The target was a DUF6984 domain-containing protein from Gammaproteobacteria.

Target sequence (residues cited without a prefix): MRSPSSKEVQILSLLLKKAGLDFCATTLEVEPMNDGRMGSLKIGKNHELRSFGSQVAEEQYTDNDGVPFIASLYLDKEGMPYELDIWKVDFSETEVLNGNS

Starting antibody Fv (heavy chain H: and light chain L:, each numbered sequentially): VH: EVQLVESGGALVQPGRSLRLSCAASGFLIILYDMHWVRQAPGKGLEWVSGIDGLGTTIGYADSVKGRFTISRDNAKNSLYLQVNSLRAEDTALYYCVKGSPYRRSFDPRYRRLDYWGQGTLVTVSS VL: DIVMTQFPLSLPVTPGEPASISCRSSQSLLYSDGFSLLDWYLQKPGQSPQLLIYLASNRFSGVPDRFSGSGSGTDFTLKISRVEAEDVGVYYCMQNLELYTFGQGTRLEIK

This is the structural model for those sequences.
Amino acid sequence: MRSPSSKEVQILSLLLKKAGLDFCATTLEVEPMNDGRMGSLKIGKNHELRSFGSQVAEEQYTDNDGVPFIASLYLDKEGMPYELDIWKVDFSETEVLNGNS
Amino acid sequence: EVQLVESGGALVQPGRSLRLSCAASGFLIILYDMHWVRQAPGKGLEWVSGIDGLGTTIGYADSVKGRFTISRDNAKNSLYLQVNSLRAEDTALYYCVKGSPYRRSFDPRYRRLDYWGQGTLVTVSS
Amino acid sequence: DIVMTQFPLSLPVTPGEPASISCRSSQSLLYSDGFSLLDWYLQKPGQSPQLLIYLASNRFSGVPDRFSGSGSGTDFTLKISRVEAEDVGVYYCMQNLELYTFGQGTRLEIK
């Protein structure tokens, strides 16, 4: 687990606001998923012991290579942030998320 | 703001064909599943067809299979339904529907019909 | 094929009182993680349908908290805790386990 990057915080903060949720993105703990570096994240401790509850917000983006991607925020069954899903339409890595190291 | 504007509905004789169109704005259709749902006058809702963002997975209701073809043009941000060999029972208001965001497009947990257009009326009468 | 049956088909209500609409599936709608793949839609007079509830119990964005969904497997309920005049219309349940099938609708009217 690590703190989210600056760009990850921007995306998570927007999605939390769209969902009407009062969580601070900078305090979340995240772990990258094995998705070909598109940028999907597990959120919070004990992810393996928690279950998907709902999808509560999404936002579309254009990556640096001009290819669109969509970010979606998921909560667990308890209503806590659970996953950030990133899908880039050509399945390539998401440059804007991997260039901010 | 999400907008879906259907067109191409008309009064036609049985056996004829129409091409229904849906112009989407406020979002990129490639990021979403898209659907057609119809409603016969004074009747309930019937799902007709759906297509994923990449066009790799397509579904049809049994009542239209072999006669209707769904397609999308992502560059024009538009959804289409080719409706062939029309029958009286195809008379309905046809809605364009924005589905859920794509995430491995056949996970049933994400199969919502989130936003609906106003519909285009197809009337099939002899 | 999955058949969706709603009851009642017509539901006259007094404003301010609760309402309850039932939906039954011919097959279990449980998915592998325990979710029931059932949504609820409202079509107000002269309008297009709008999503109310997804995954049996989750309110869609902008849906008032007087709407709630419950149930699992084959039996589902939509409740409106206090009916308002704007709630008039036809309510549809929909299964999305195997393609998409709507119930026949429940017309809610103010009496």
């Amino acid at each position: 687990m690590r703190s989210p990057s600056s760009k990850e915080v921007q995306i998570l903060s927007l999605l939390l606001k769209k969902a009407g949720l009062d969580f601070c993105a900078t305090t979340l703990e995240v772990e990258p998923m094995n998705d070909g570096r598109m940028g999907s994240l597990k959120i919070g401790k004990n992810h393996e012991l928690r279950s998907f509850g709902s999808q509560v917000a999404e936002e579309q983006y254009t990556d640096n290579d001009g290819v669109p991607f969509i970010a979606s925020l998921y909560l667990d069954k308890e209503g806590m942030p659970y996953e950030l899903d990133i899908w880039k339409v050509d399945f390539s890595e998401t440059e804007v998320l991997n260039g901010n190291s | 703001e999400v907008q879906l504007v259907e067109s191409g509905g008309a009064l036609v004789q049985p056996g004829r064909s129409l091409r229904l169109s849906c112009a989407a704005s406020g979002f990129l259709i490639i990021l979403y599943d898209m659907h057609w749902v119809r409603q016969a006058p004074g009747k309930g809702l019937e799902w007709v067809s759906g297509i994923d963002g990449l066009g790799t997975t397509i579904g049809y209701a049994d009542s239209v299979k072999g006669r209707f073809t769904i397609s999308r043009d992502n560059a024009k941000n538009s959804l289409y339904l080719q409706v062939n060999s029309l029958r009286a029972e195809d008379t309905a208001l046809y809605y364009c529907v924005k589905g859920s965001p794509y995430r491995r497009s056949f996970d049933p947990r994400y199969r919502r019909l989130d936003y609906w257009g106003q519909g285009t009326l197809v009337t099939v009468s002899s | 094929d999955i058949v969706m049956t709603q009851f009642p088909l017509s539901l006259p209500v007094t404003p301010g009182e609760p309402a309850s609409i039932s939906c039954r599936s011919s097959q279990s709608l449980l998915y592998s993680d325990g979710f029931s793949l059932l949504d609820w839609y409202l079509q107000k007079p002269g309008q297009s349908p709008q999503l109310l509830i997804y995954l049996a119990s989750n309110r869609f964005s902008g849906v008032p908290d007087r709407f709630s969904g419950s149930g699992s497997g084959t039996d589902f309920t939509l409740k409106i805790s206090r009916v308002e005049a704007e709630d008039v219309g036809v309510y549809y349940c929909m299964q999305n386990l195997e393609l998409y099938t709507f119930g026949q609708g429940t017309r809610l009217e103010i009496k």

All structures and effects on binding are a prediction model's estimates, presumably sensible but never measured.

The first trial made the change H:p.Tyr102Asn in CDR-H3, and the predicted effect was positive. The smaller asparagine still lay against the target's Trp87, so that contact did not require an aromatic ring. Elsewhere, H:Leu31 gained contact with Pro68, while H:Arg103 lost its salt bridge to Glu83. Less bulk may have let the neighbouring loop settle closer. This design became the current lead.

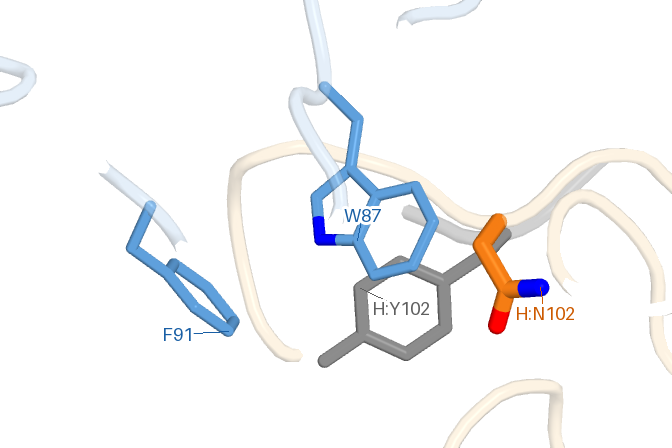
H:p.Tyr102Asn beside Trp87 and Phe91, with the old side chain gray, the new one orange and target residues blue. Only one of the repeated predictions is pictured each time, with dashes for its possible hydrogen bonds; only those that persist from model to model count as bonds in the text.

Next, H:p.Arg103Asn left the antibody less likely to bind, by the model. Arginine had rested against Tyr74 and hydrogen-bonded to it, with a backbone bond to Trp87 as well. The shorter asparagine packed and bonded with Asp85 instead, apparently a poor exchange in the loop as it then stood. The change was dropped.

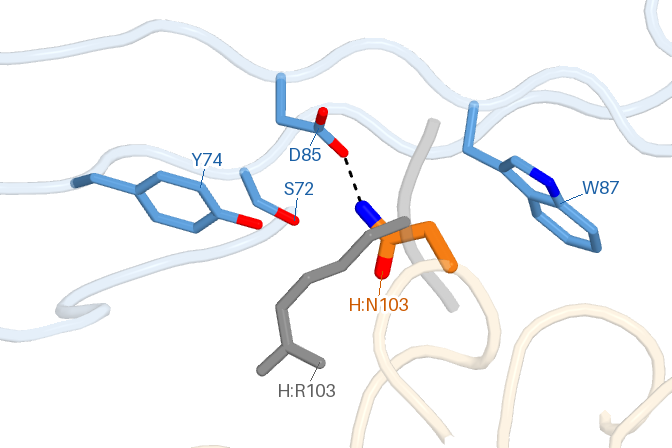
H:p.Arg103Asn among target residues Ser72, Tyr74, Asp85 and Trp87.

In CDR-H1, H:p.Phe27His + H:p.Tyr32Ser had a strongly negative predicted effect and was discarded. Histidine hydrogen-bonded to Gln60, which phenylalanine had only grazed, but serine replaced neither the tyrosine's bond to Glu58 nor its packing against Glu58 and Ile70. H:Leu54 also came away from Trp87 and Phe91, and a new salt bridge from H:Lys98 to Glu58 did not compensate. The missing tyrosine was a plausible cause, although the changes were not tested separately.

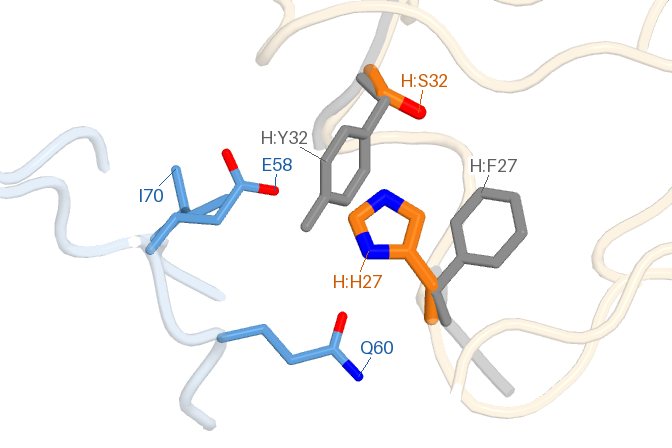
H:p.Phe27His + H:p.Tyr32Ser with target residues Glu58, Gln60 and Ile70.

With H:p.Phe106His + L:p.Phe35Asn, the model found binding more likely. Position H:106 had no stable target contact before or after. In CDR-L1, phenylalanine had leaned on Phe52, Gly53 and Lys77, whereas asparagine hydrogen-bonded to Lys77 and the backbone of Phe52. An amide can both donate and accept hydrogen bonds, which may suit this partly polar patch, though neither change could be credited alone. Both entered the current lead.

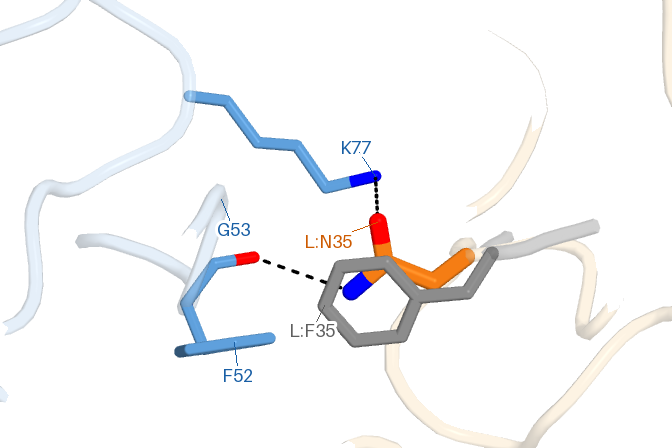
L:p.Phe35Asn beside the target's Phe52, Gly53 and Lys77.

The trial of H:p.Leu31Phe + H:p.Arg112Val gave a large negative predicted effect. Phenylalanine kept the leucine's contacts with Gln60, Pro68, Phe69, Ile70 and Trp87 and added Val89. Valine, however, lost the arginine's hydrogen bonds to the side chain and backbone of Gln55, and H:Leu54 left Trp87. These losses seemingly outweighed a new bond from H:Tyr32 to Gln60 and the separation of the like charges on H:Asp114 and Glu58. Neither change was kept.

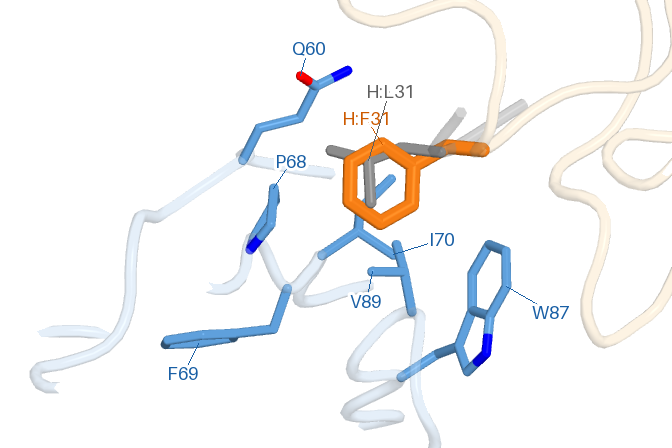
H:p.Leu31Phe amid target residues Gln60, Pro68, Phe69, Ile70, Trp87 and Val89.

For H:p.Arg103Asn + H:p.Asp107Gly, the predicted effect was positive. In the current lead, arginine had contacted Tyr74 and formed salt bridges with Glu83 and Asp85; asparagine simply sat against Asp85. Other residues took up the acidic pair, H:Ser105 hydrogen-bonding to Asp85 and H:Arg109 bridging to Glu83. Position H:107 made no lasting contact in either form. Since the asparagine alone had been unfavourable earlier, glycine's flexibility or the removal of a negative charge may have helped the loop rearrange. Both changes were carried forward.

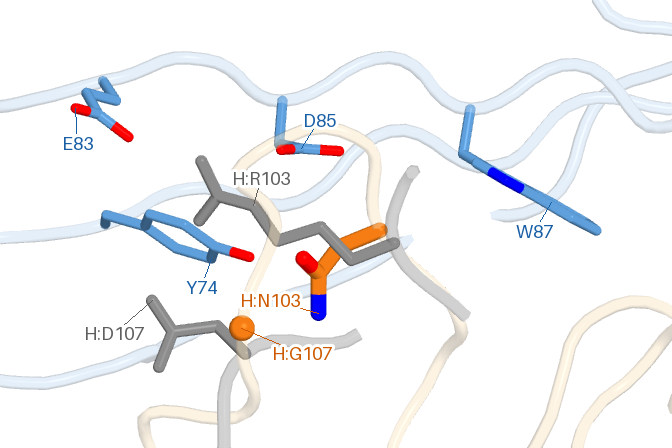
H:p.Arg103Asn + H:p.Asp107Gly with the target's Tyr74, Glu83, Asp85 and Trp87.

H:p.Tyr110Trp left predicted binding about the same. Tryptophan covered Phe52, Gln55 and Tyr74, as tyrosine had. L:Asn58 gained contact with Ser54, but H:Arg104 left Met38, and H:Arg109 parted from Phe52 and Glu83. The larger ring brought no evident advantage, so tyrosine stayed.

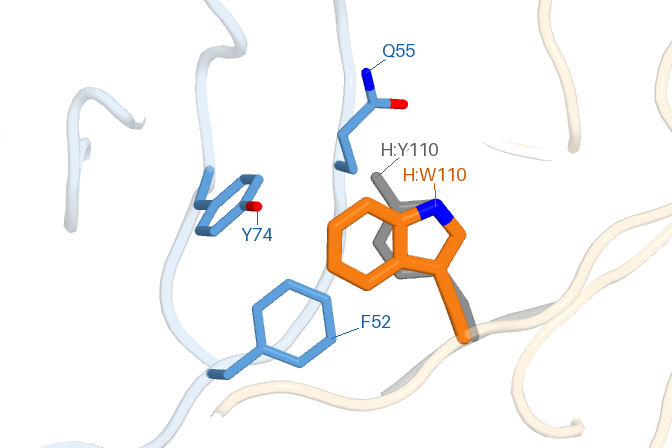
H:p.Tyr110Trp against target residues Phe52, Gln55 and Tyr74.

A design carrying H:p.Pro101Tyr + H:p.Asn103Met was much less likely to bind, by the model. Proline had fitted against Glu58 and Ile70; tyrosine kept Ile70, reached Trp87 and hydrogen-bonded to Asp85, but gave up Glu58. Methionine also lay on Trp87, in place of the asparagine's contact with Asp85. Meanwhile H:Asn102 lost Trp87, H:Leu31 lost Pro68 and H:Arg104 lost Met38, suggesting that the added bulk displaced its neighbours. The current lead stood.

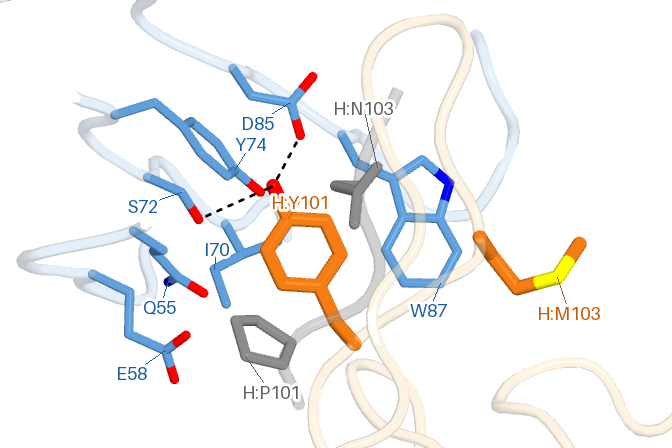
H:p.Pro101Tyr + H:p.Asn103Met near the target's Glu58, Ile70, Asp85 and Trp87.

The reversion H:p.Asn102Tyr had a negative predicted effect. Either residue contacted Trp87, but with tyrosine back, H:Leu31 no longer reached Pro68. This mirrored the first trial and supported the idea that asparagine helped indirectly, through the seating of CDR-H1. Asparagine was retained.

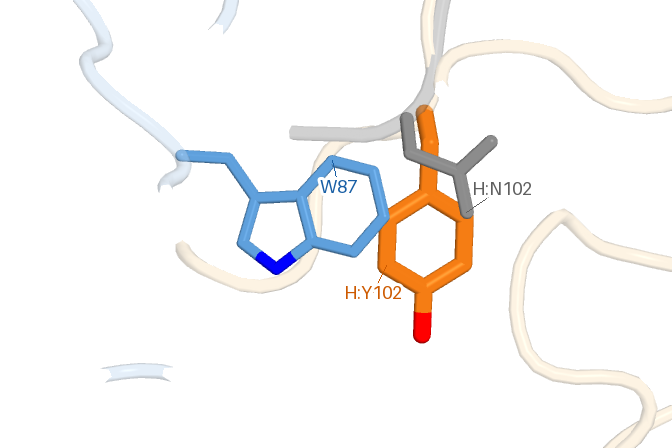
H:p.Asn102Tyr next to the target's Trp87.

Combining H:p.Tyr32Glu + L:p.Tyr54Gly made binding far less likely in the model. The antibody could not be placed reliably, so its new contacts were unknown. Previously, H:Tyr32 had engaged Glu58 and Ile70, while the framework residue L:Tyr54 had lain against Ser54 and bonded to the Gln55 backbone. Glutamate might be repelled by Glu58, and glycine has no side chain to replace a ring. Both tyrosines remained in the current lead.

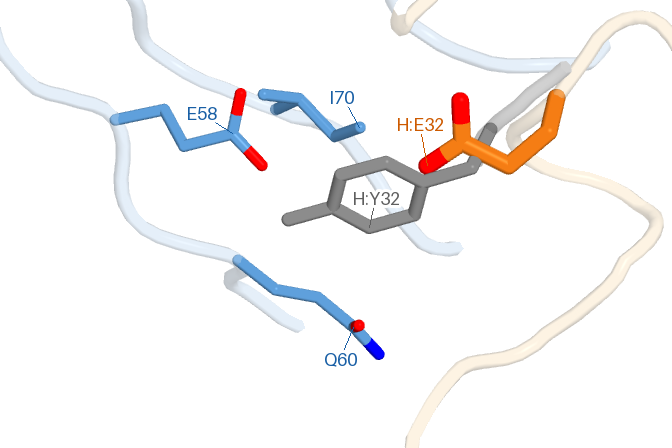
H:p.Tyr32Glu with target residues Glu58, Gln60 and Ile70.

The predicted effect of H:p.Phe27Gln + H:p.Leu54Tyr was strongly negative. Glutamine, like phenylalanine, only brushed Gln60. In CDR-H2, tyrosine preserved the leucine's contacts with Trp87 and Phe91, and also packed against Val89 and bonded to its backbone. Across the interface, however, H:Arg112 lost its bond to the Gln55 backbone and L:Tyr54 lifted off Ser54. A local gain may thus have cost a distant fit, though either change could have been responsible. The pair was set aside.

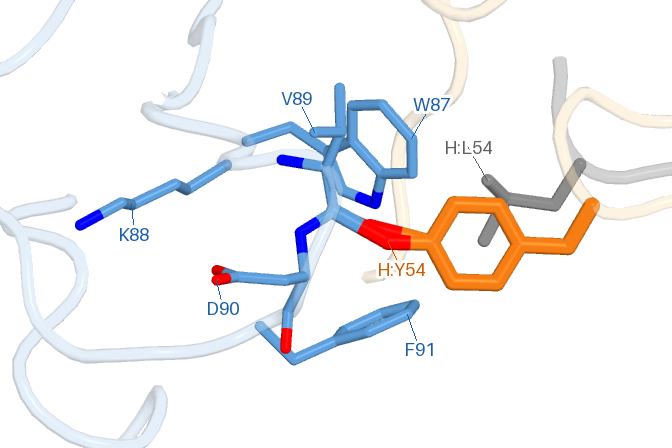
H:p.Leu54Tyr along the target's stretch from Trp87 to Phe91.

The change H:p.Asn103Arg was roughly neutral in the prediction. Asparagine had rested on Asp85, while arginine only skimmed Tyr74, Asp85 and Trp87. H:Arg104 moved from Met38 to Met33, Glu83 and Asp85, perhaps offsetting the lost bond from H:Ser105 to Asp85. The current lead kept asparagine, but the tie suggested that the earlier paired gain owed more to H:Gly107.

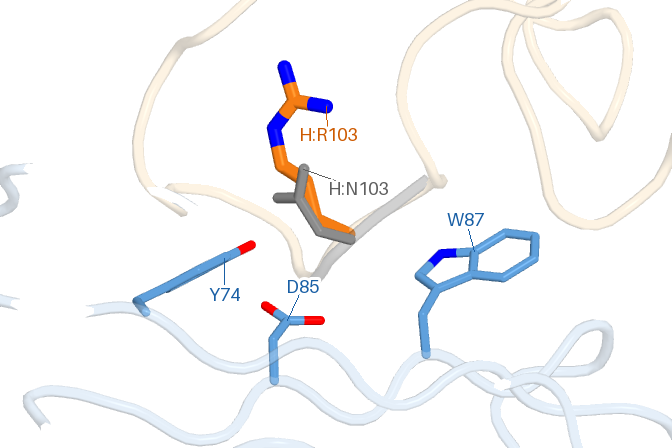
H:p.Asn103Arg near target residues Tyr74, Asp85 and Trp87.

On its own, H:p.Arg112Leu made the antibody much less likely to bind, by the model, and was not adopted. Leucine's side chain cannot form the arginine's hydrogen bonds to Gln55, and it found no stable partner. Although H:Pro108 gained contact with Phe52, H:Tyr32 and H:Pro101 stopped packing against Glu58, and H:Leu54 left Trp87. The arginine therefore appeared to steady contacts well beyond its own.

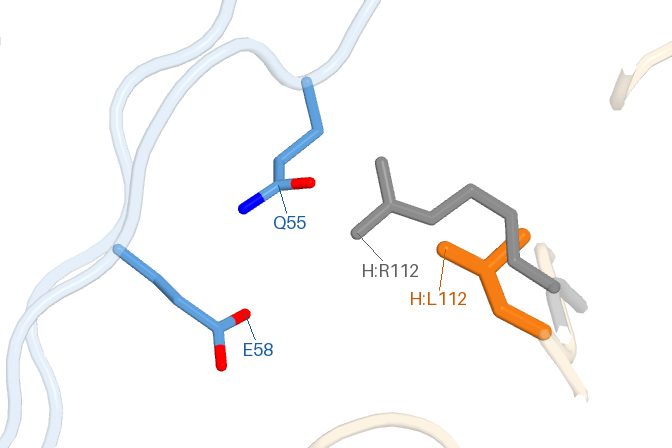
H:p.Arg112Leu beside the target's Gln55 and Glu58.

At the same position, H:p.Arg112Thr produced a large negative predicted effect. Threonine is polar, but was presumably too short to reach Gln55. The antibody shifted on the target, making new CDR-H3 contacts with Tyr74, Ile86 and Trp87 while H:Leu54 lost Trp87 and Phe91. Together with valine and leucine, this pointed to a need for both length and hydrogen-bond donors. Arginine stayed.

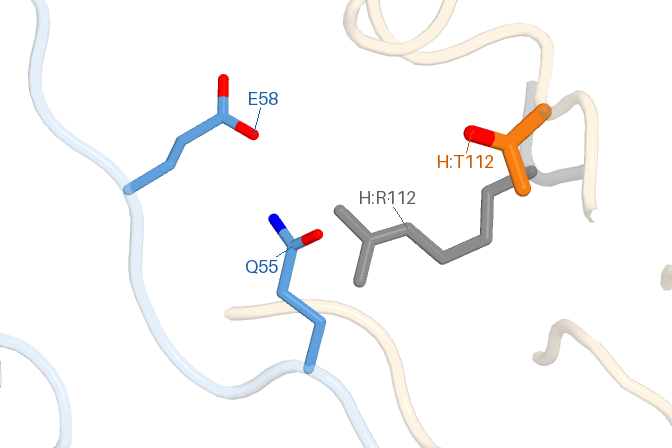
H:p.Arg112Thr with target residues Gln55 and Glu58.

After H:p.Pro101Lys + H:p.Arg104Asn, the model judged binding far less likely. Lysine gave up the proline's contact with Glu58, but hydrogen-bonded to Ser72 and Tyr74 and formed a salt bridge with Asp85. Asparagine traded the arginine's packing against Met38 and Trp87 for bonds to Ser40 and the Ile86 backbone. Elsewhere, H:Arg109 lost Phe52 and Glu83, and H:Arg112 lost the Gln55 backbone. New polar bonds must repay the cost of shedding water, and removing proline may also have loosened the loop. The current lead was unchanged.

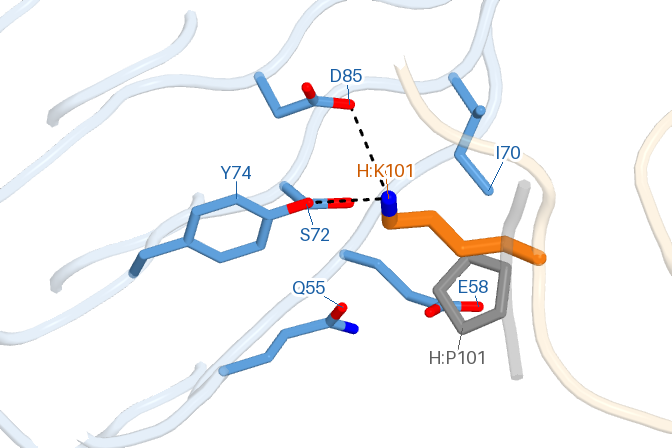
H:p.Pro101Lys among the target's Glu58, Ile70, Ser72, Tyr74 and Asp85.

Back in CDR-H1, H:p.Leu31Val was strongly negative in its predicted effect. Valine still met Ile70 and Trp87, but no longer Gln60, Pro68 or Phe69, and a new bond from H:Tyr110 to Tyr74 did not make up for this. Being shorter and branched nearer the backbone, valine probably could not span the patch. Leucine was kept.

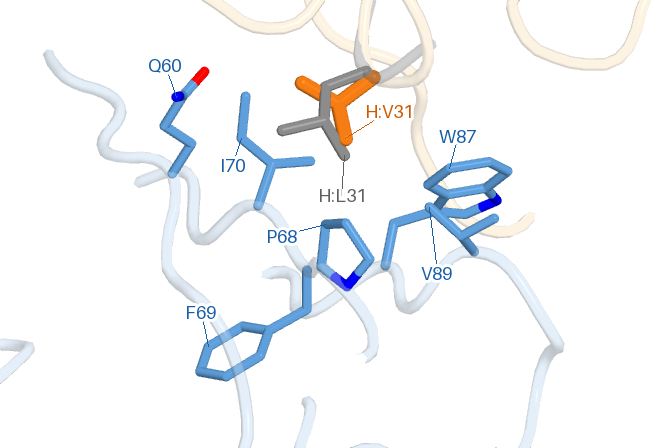
H:p.Leu31Val amid target residues Gln60, Pro68, Phe69, Ile70 and Trp87.

The pair H:p.Phe27Gly + H:p.Ser105Asn left the design much less likely to bind, by the model, and was rejected. Position H:27 remained at the fringe of Gln60, while asparagine lost the serine's bond to Asp85 and merely grazed it and Asp35. The links from H:Arg104 to Met38, H:Arg109 to Glu83 and L:Gly34 to Lys77 also disappeared. Phenylalanine may have supported the shape of CDR-H1, but the target contacts could not establish that.

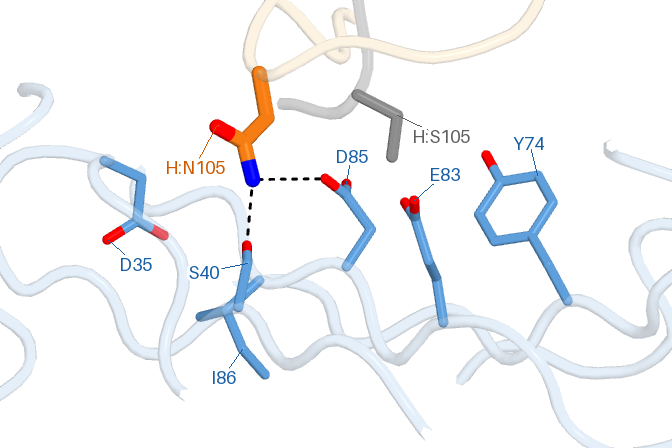
H:p.Ser105Asn near the target's Asp35, Ser40, Tyr74, Glu83, Asp85 and Ile86.

The best design overall carried H:p.Tyr102Asn + H:p.Arg103Asn + H:p.Phe106His + H:p.Asp107Gly + L:p.Phe35Asn. By the model, it was far more likely to bind than the starting antibody, and its interface was predicted with confidence.

Final sequence: VH: EVQLVESGGALVQPGRSLRLSCAASGFLIILYDMHWVRQAPGKGLEWVSGIDGLGTTIGYADSVKGRFTISRDNAKNSLYLQVNSLRAEDTALYYCVKGSPNNRSHGPRYRRLDYWGQGTLVTVSS VL: DIVMTQFPLSLPVTPGEPASISCRSSQSLLYSDGNSLLDWYLQKPGQSPQLLIYLASNRFSGVPDRFSGSGSGTDFTLKISRVEAEDVGVYYCMQNLELYTFGQGTRLEIK

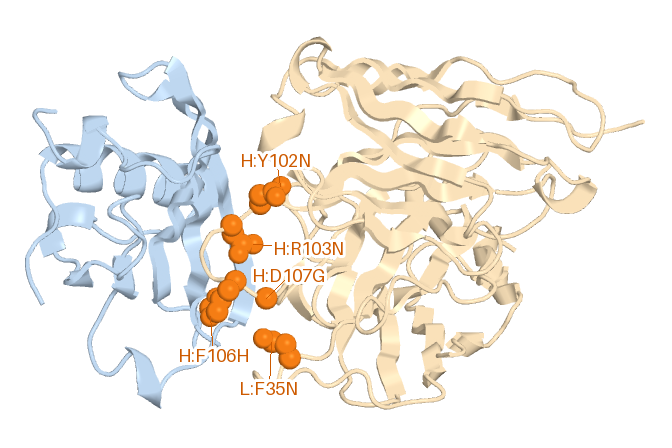
The whole final complex, with the target pale blue, the antibody pale orange and side chains that differ from the start as orange spheres.

Against this target, the predictions favoured hydrophobic cover over Pro68, Ile70, Trp87 and Phe91, supplied by H:Leu31, H:Leu54 and H:Pro101, with an aromatic ring at H:110 over Phe52 and Tyr74. Around that packing they favoured polar groups of suitable reach: H:Tyr32 at Glu58, H:Arg112 and L:Tyr54 at Gln55, L:Asn35 at Lys77, H:Ser105 at Asp85 and H:Arg109 at Glu83. Single changes gave the clearest support to leucine at H:31, a compact asparagine at H:102 and a long hydrogen-bond donor at H:112, while glycine at H:107 seemed to help without contacting the target. The predictions argued against shortening H:Leu31 or H:Arg112 and, on the weaker evidence of paired changes, against replacing H:Phe27, H:Tyr32 or H:Pro101. Extra local contacts were generally not favoured when they came at the expense of the hold on Gln55, Glu58 or the patch around Trp87.